# Fitting a nanobody to an Acinetobacter DUF6527 protein

Exposed aromatic rings and charged groups make different demands on a binder. Rings favor a close nonpolar cover, while charges that lose their water need polar partners in return. Our site, on a DUF6527 family protein from Acinetobacter, mixes the two, and the binder is a nanobody. Every structure and every effect on binding here is a computed judgment of a modelled interface, not a measurement.

The target, possibly one domain of the protein: MKVQDFDGWYEHKCPGCNELHFIAVDEPFENGQQWTFNRDVNKPTFSPSINIVGKCHYFIKDGFIQYCSDSKHELAGQTIELPDMG

The starting nanobody: EVQLQASGGGLVQAGGSLRLSCAASGRNFNLRFIAWFRQAPGKEREFVTAITIKTGSTSYTDSVKGRFTISRDNAKNTVYLEMNSLKPEDTAVYYCATLKRRSGPISLSDDDFDYWGQGTQVTVSS

Structure prediction before any mutation:
Amino acid sequence: MKVQDFDGWYEHKCPGCNELHFIAVDEPFENGQQWTFNRDVNKPTFSPSINIVGKCHYFIKDGFIQYCSDSKHELAGQTIELPDMG
Amino acid sequence: EVQLQASGGGLVQAGGSLRLSCAASGRNFNLRFIAWFRQAPGKEREFVTAITIKTGSTSYTDSVKGRFTISRDNAKNTVYLEMNSLKPEDTAVYYCATLKRRSGPISLSDDDFDYWGQGTQVTVSS
């Protein structure tokens, strides 16, 4: 599976940051932000884009991570397949 | 403010086991989750594992899966890390950490965590 449920946040590997990122789906963040998720842990789609400010900005669609050009790493602007969570 | 106290470190032979504890105290106990990080000499602090306080969902870095188990005792406001089949490469200072609430997506890096306990040394001899 490419994403894992962590108490309503979905964790995934970010190859560009070489770390795990988390997105709230079942419960909004403090400021009311929340993402939609197609509930497919093998070909996940989240909407809208995910922005960890100053670090990493991307879309996840059909199991692929599409990095925006303003991401702060070498994969900025590229699209790659999400790694499996293990 | 919330305060975290990590304990239970020590010296152990390779293949051995240790149990670490992270006790939470202070005001604002509505923690979402507690994470363990570790820092080996000359290396950056790295994520090890985390557990949600409410539901007990867990996350592990790949290098410890199947060997480490995180658990919680909400009555004691304490999180435990059972470390089995220890290897010399597990030698590090282990820290527990948490964050309060976030306004957006997060990463599991040390700069996203707000509260840190003092570390406890784990040394695994070959």

Numbering is sequential along each chain and follows no antibody scheme. At the start, the binder's CDR1 and CDR2 loops gather around the target's Phe6, Asp7 and Trp9, while CDR3 runs along the target strand carrying Leu20 and Phe22. Each mutant is made from, and compared with, the best design so far, called the working design.

## The aromatic patch and its acidic rim

The first mutant combines T52S in CDR2 with R102P and I106F in CDR3. Thr52 rests against the target's Phe6 and Asp7, and Arg102 only grazes its Phe29 and Glu30. Ile106 touches the target's Trp9 and makes a backbone hydrogen bond with its Phe22.

The predicted grip on the target tightens, and all three changes are kept. Ser52 hydrogen-bonds to Asp7, Pro102 meets Trp9 and Phe29 and bonds to the Glu30 backbone, and Phe106 lies against Trp9, Phe22 and Phe29. Better cover of the rings may help, but this mutant cannot apportion the credit.

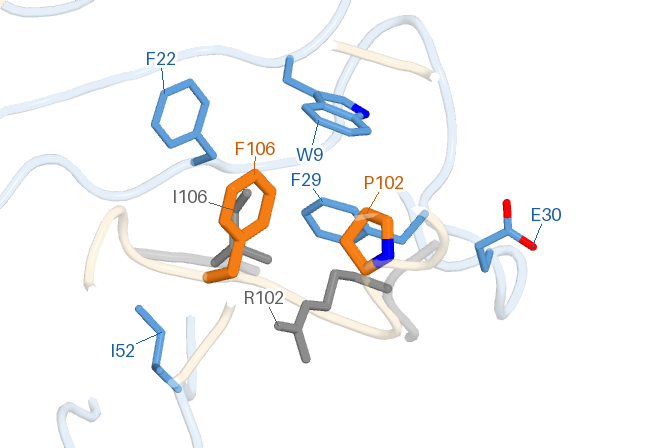
I106F and R102P beside the target's Trp9, Phe22, Phe29 and Glu30, with old side chains gray, new ones orange and target residues blue. The close-ups each come from a single predicted structure, whose polar contacts are dashed; only those that persist from model to model count as bonds in the text.

K54R replaces a CDR2 lysine that scarcely reaches the target's Glu27. With this change, the complex is expected to be more stable, and it joins the working design. Arg54 forms salt bridges with the target's Asp7 and Glu27. The charge is the same, so the advantage probably comes from arginine's reach and broad, flat guanidinium group.

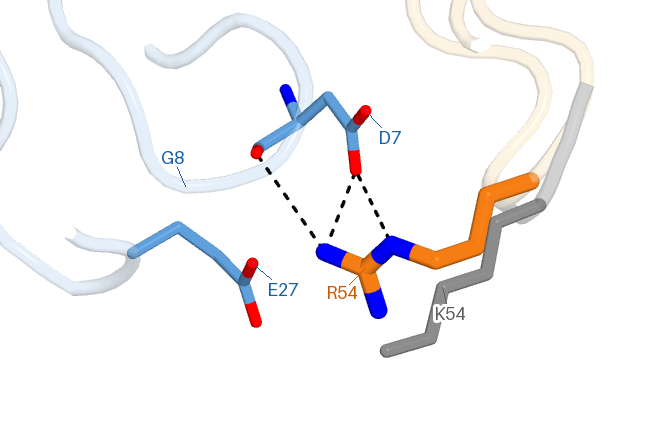
K54R near the target's Asp7 and Glu27.

R32V removes a CDR1 arginine that lies against the target's Trp9 and holds its Asp7 by both a salt bridge and a hydrogen bond to the backbone. The predicted outcome is a loss, and Arg32 stays. Valine still touches Trp9 but offers Asp7 nothing, which suggests that nonpolar contact alone is insufficient here.

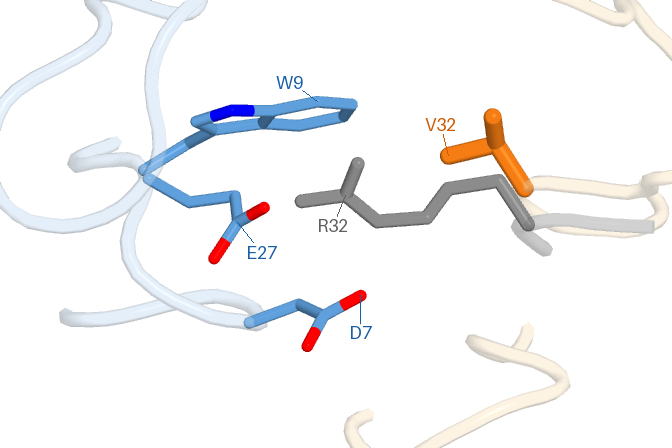
R32V with the target's Asp7, Trp9 and Glu27.

## CDR3 along the target's strand

S57M, F106K, S107L and L108Q arrive together. Ser57, in CDR2, touches the target's Phe6 and hydrogen-bonds to its Asp7 backbone. Ser107 bonds to the target's Glu19 and Lys55, while Phe106 and Leu108 pair backbones with its Phe22 and Leu20 and add nonpolar contact.

The computed result is negative for binding, and the mutant is dropped. The binder shifts its pose: Lys106 meets the target's Asn51, Leu107 moves to its Trp35 and Ile52, and Gln108 finds no lasting partner. Met57 touches Phe6 and Asp7 without the hydrogen bond. Losing the strand pairing is a plausible cause, though no single change can be blamed.

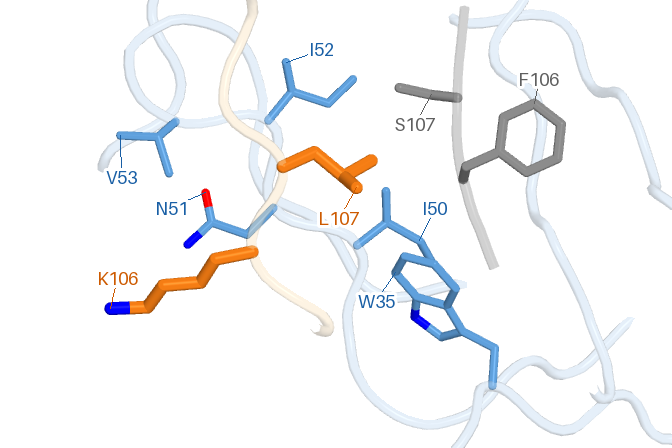
S107L and F106K near the target's Trp35, Asn51 and Ile52, with the old binder laid onto the new pose.

L108M changes only the leucine that bonds to the target's Leu20 backbone and nestles against its Leu20 and Phe22. Once methionine is in place, predicted affinity is higher, and the change is carried forward. Met108 keeps the backbone bond and the Phe22 contact but gives up packing against Leu20. Its flexible chain may fit better, although the contacts do not explain the gain.

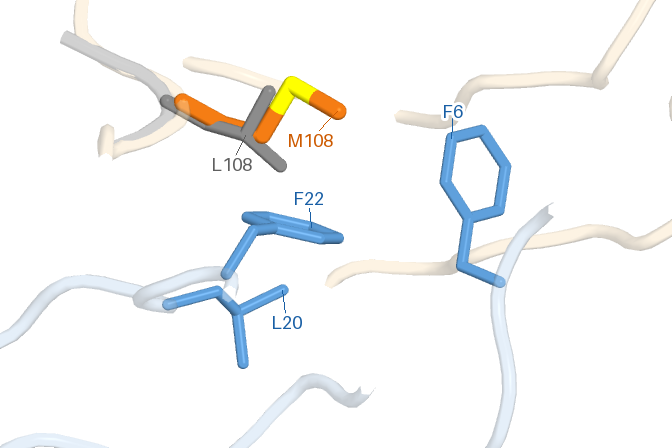
L108M among the target's Phe6, Leu20 and Phe22.

## The surroundings of the target's Phe6 and Trp9

The next mutant carries S57A, S59P, G104R and D111S. Both CDR2 serines touch the target's Phe6, with Ser57 bonding to its Asp7 backbone and Ser59 to its Glu11. In CDR3, Gly104 brushes the target's Phe29 and Gln33, and Asp111 has no regular partner.

This binder is predicted to bind far more weakly than the working design and is set aside. Ala57 and Pro59 still touch Phe6, Arg104 reaches the target's Val53, and Ser111 stays unengaged. The missing serine hydrogen bonds are likely suspects, and proline may also strain the binder's strand, but the effects cannot be separated here.

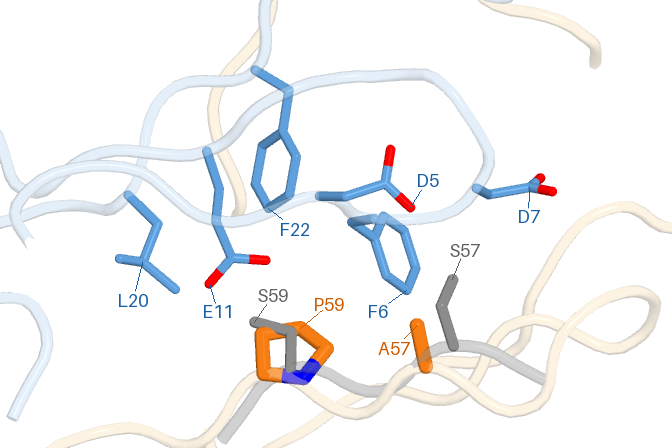
S59P and S57A near the target's Phe6, Asp7 and Glu11.

I51Y alters a CDR2 residue at the very fringe of the target's Phe6. The modelled grip neither tightens nor loosens, so Ile51 remains. Tyrosine makes equally marginal contact, and its extra bulk apparently offers the target little.

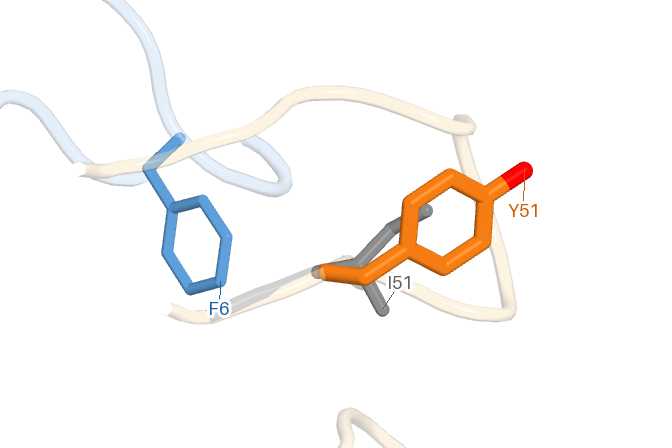
I51Y near the target's Phe6.

F106L replaces the CDR3 ring that sits among the target's Trp9, Phe22 and Phe29. Assuming this change, the complex is predicted to be about as stable as before, and Phe106 is retained. Leucine keeps the Trp9 contact and the backbone bond to Phe22 while losing the other ring contacts. A nonpolar side chain that preserves the strand pairing therefore seems sufficient.

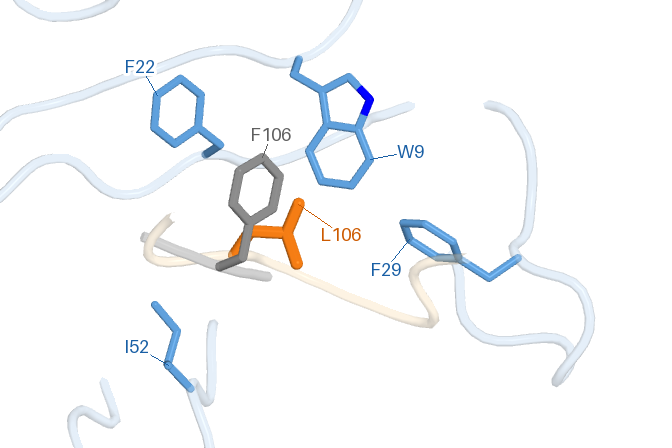
F106L with the target's Trp9, Phe22 and Phe29.

S52Y enlarges the CDR2 serine that touches and hydrogen-bonds to the target's Asp7. The computed outcome is a large loss, and the change is rejected. Tyr52 lies against the target's Phe6 and Asp7 without that bond, and the binder's Arg32 and Ser57 both lose their hold on the Asp7 backbone. The ring probably crowds a close-fitting polar network.

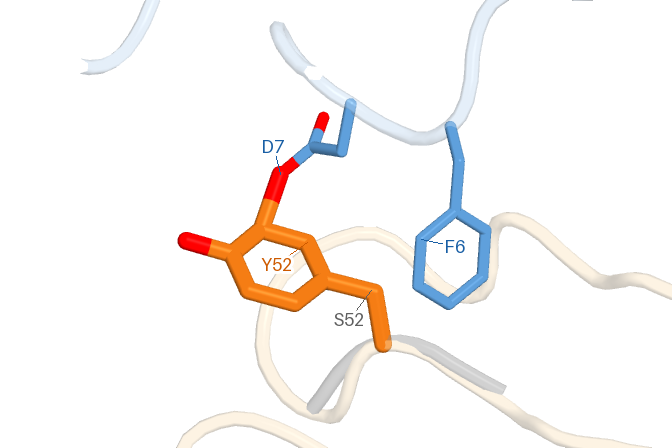
S52Y beside the target's Phe6 and Asp7.

## The tips of the binder's loops

G104R now appears alone, replacing the glycine that skims the target's Phe29 and Gln33. The calculation comes out positive for binding, and Arg104 enters the working design. It rests against the target's Val53, and the binder's Asp111 gains a salt bridge to the target's Lys55. Arginine's long stem may supply packing that glycine cannot. Notice that this same change was part of a much poorer mutant: a group's result is no verdict on each member.

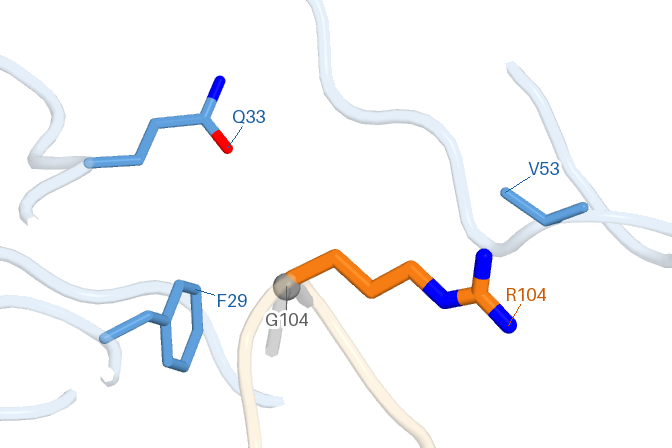
G104R with the target's Phe29, Gln33 and Val53.

S57L replaces the serine that touches the target's Phe6 and Asp7 and bonds to the Asp7 backbone. With leucine here, expected affinity is far lower, so Ser57 stays. Leu57 contacts the target's Asp5 and Phe6, but the hydrogen bond is gone, as is the backbone bond from the binder's Thr58 to the target's Gln4. Methionine and alanine also lacked the bond to Asp7, which points to a need for serine's small hydroxyl-bearing side chain.

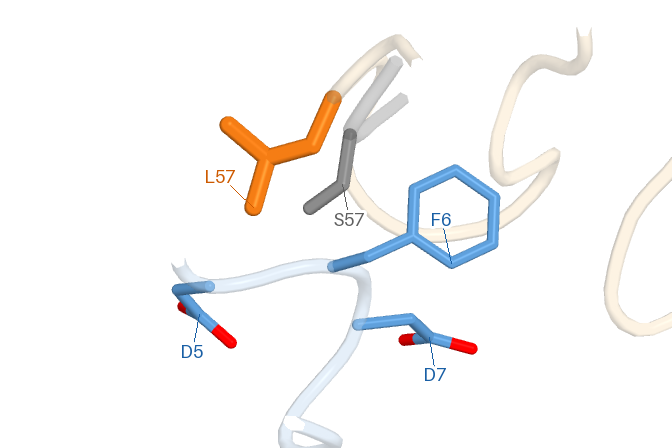
S57L near the target's Asp5, Phe6 and Asp7.

N30S changes a CDR1 residue with no consistent target contact. This binder is predicted to bind about as strongly as the working design, which keeps Asn30. Serine also stays clear of the target, so the position probably contributes little.

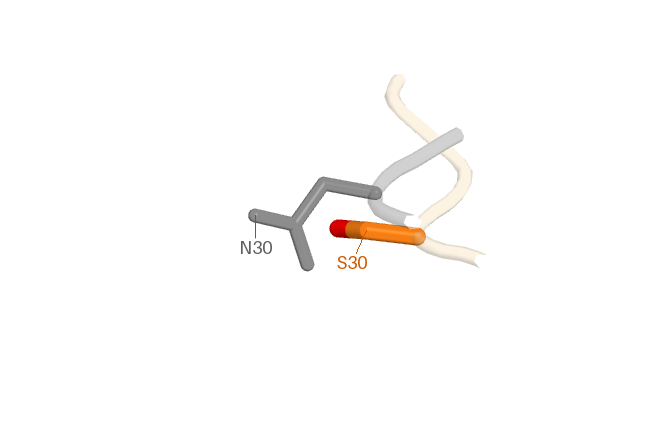
N30S, with no target residue close enough to be drawn.

R104F exchanges the arginine resting on the target's Val53 for a ring. The predicted grip loosens, and Arg104 is kept. Phenylalanine leaves Val53 and only grazes the target's Phe29, Asn31 and Gln33, much as glycine did. Reaching Val53 seems to matter more than size alone.

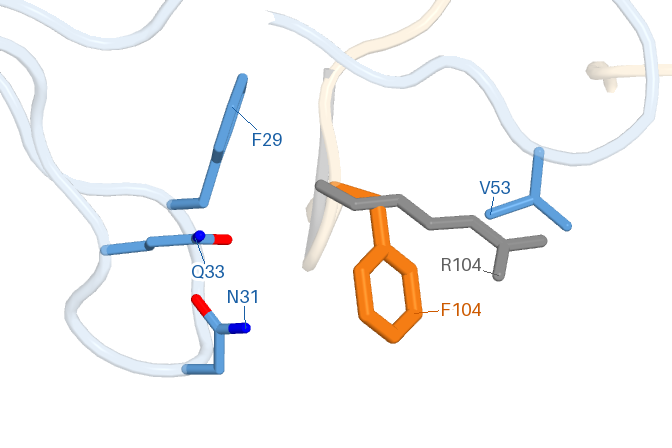
R104F with the target's Phe29, Asn31, Gln33 and Val53.

## Around the target's Asp7 and Trp9

R32H replaces the arginine that touches the target's Trp9 and binds both the carboxylate and backbone of its Asp7. With histidine, the modelled complex is less stable, and the change is discarded. His32 retains only Trp9. It is shorter and mostly uncharged at neutral pH, which may explain why it misses Asp7.

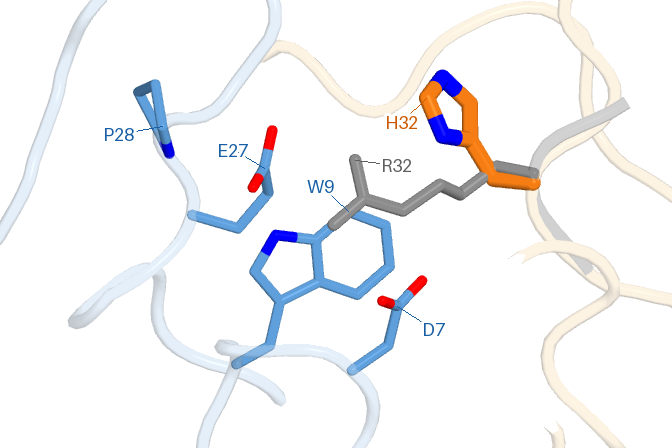
R32H near the target's Asp7, Trp9 and Glu27.

R32W puts a larger ring in place of the same arginine between the target's Asp7 and Trp9. The predicted outcome is a loss, so the working design stands. Trp32 touches the target's Trp9 and Glu27, and the binder's Arg101 gains bonds to the target's Glu27 and Pro28. These apparently cannot replace the link to Asp7, which valine and histidine also lack.

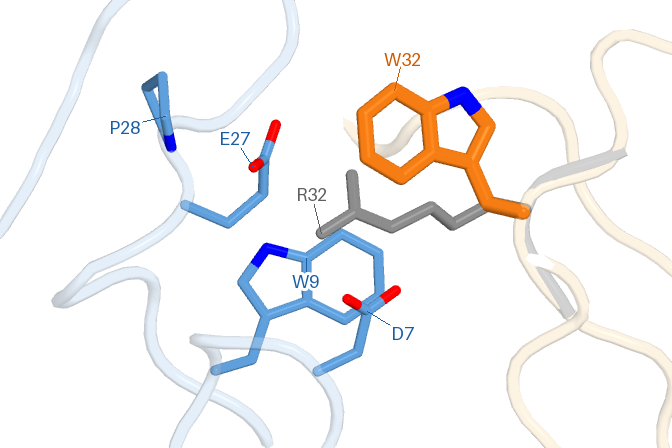
R32W with the target's Asp7, Trp9, Glu27 and Pro28.

P102R restores the original arginine where proline contacts the target's Trp9 and Phe29 and bonds to its Glu30 backbone. The computed effect is negative for binding, and Pro102 remains. Arginine keeps Phe29 and Glu30 but loses Trp9. The binder's Arg104 also leaves the target's Val53, and its Asp112 loses a salt bridge to the target's Lys55. Proline probably both covers Trp9 and holds CDR3 in a useful shape.

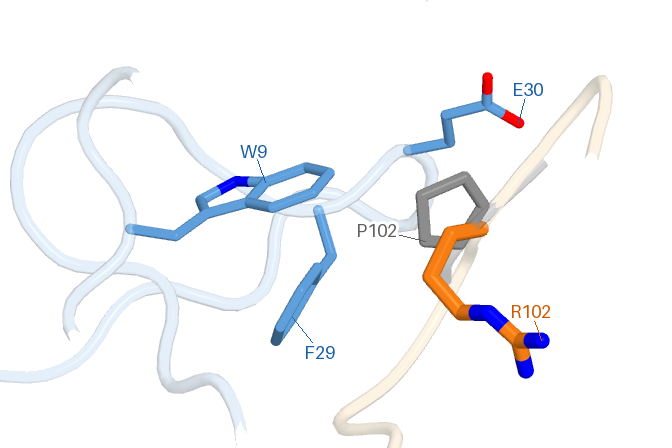
P102R near the target's Trp9, Phe29 and Glu30.

Another mutant combines R32Y and F33I in CDR1 with S103E and D111E in CDR3. Arg32 holds the target's Asp7 and touches its Trp9, while Phe33 covers its Phe6 and Trp9. Ser103 contacts and makes a backbone bond with the target's Asn31, and Asp111 pairs with its Lys55.

Once these changes are in, predicted affinity is higher, and all four are adopted. Tyr32 hydrogen-bonds to Asp7 and Trp9, Ile33 keeps Phe6, and Glu111 preserves the salt bridge. Glu103 bonds to the backbone of the target's Glu30 despite their like charges. Elsewhere, the binder's Thr55 bonds to Asp7 and its Arg101 meets Trp9. Unlike the other replacements at position 32, tyrosine keeps a polar link to Asp7, though its own contribution is not isolated.

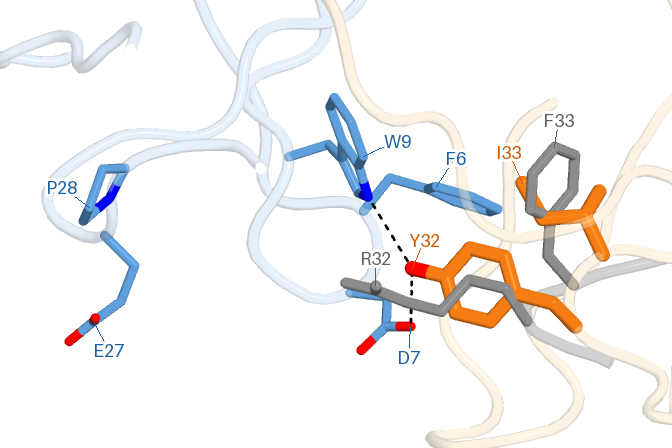
R32Y and F33I beside the target's Phe6, Asp7 and Trp9.

S52Y is tested in this new setting, where Ser52 still touches and bonds to the target's Asp7. This binder is predicted to bind far more weakly, and Ser52 stays. Tyr52 spreads over the target's Phe6, Asp7 and Trp9, but the serine's bond disappears, along with those from the binder's Tyr32. Again, bulk seems to disrupt the polar network.

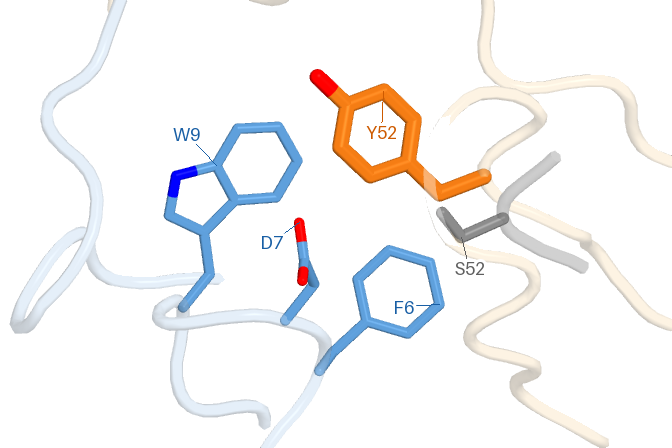
S52Y with the target's Phe6, Asp7 and Trp9.

## What this target wants from a binder

The best design overall carries R32Y, F33I, T52S, K54R, R102P, S103E, G104R, I106F, L108M and D111E. It is predicted to bind far better than the starting nanobody, with a confidently modelled interface.

Its sequence: EVQLQASGGGLVQAGGSLRLSCAASGRNFNLYIIAWFRQAPGKEREFVTAISIRTGSTSYTDSVKGRFTISRDNAKNTVYLEMNSLKPEDTAVYYCATLKRPERPFSMSDEDFDYWGQGTQVTVSS

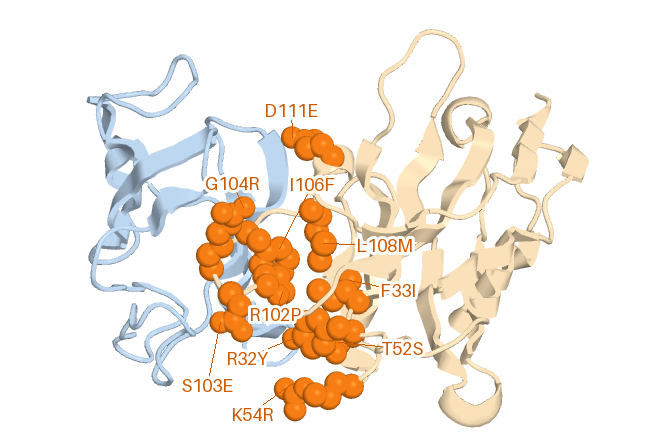
The whole final complex, with the target pale blue, the binder pale orange and side chains that differ from the start as orange spheres.

Above all, the predictions favor surrounding the target's Asp7 with polar partners. On the binder, that means small serines at 52 and 57, arginine at 54, and a side chain at 32 that can bond to Asp7, such as arginine or, with its accompanying changes, tyrosine.

In CDR3, they favor proline at 102 against the target's Trp9, arginine at 104 reaching its Val53, and nonpolar residues beside its Phe22: phenylalanine or leucine at 106 and methionine at 108. The binder's Ser59, Ser107 and Glu111 supply polar contacts to the target's Glu11, Glu19 and Lys55, though none was tested alone. The changes tried at binder positions 30 and 51 make little difference.

The predictions disfavor bulk at 52 or 57, groups of changes that unseat CDR3 from the target's strand, and trading hydrogen bonds to the target's Asp7 for extra nonpolar contact.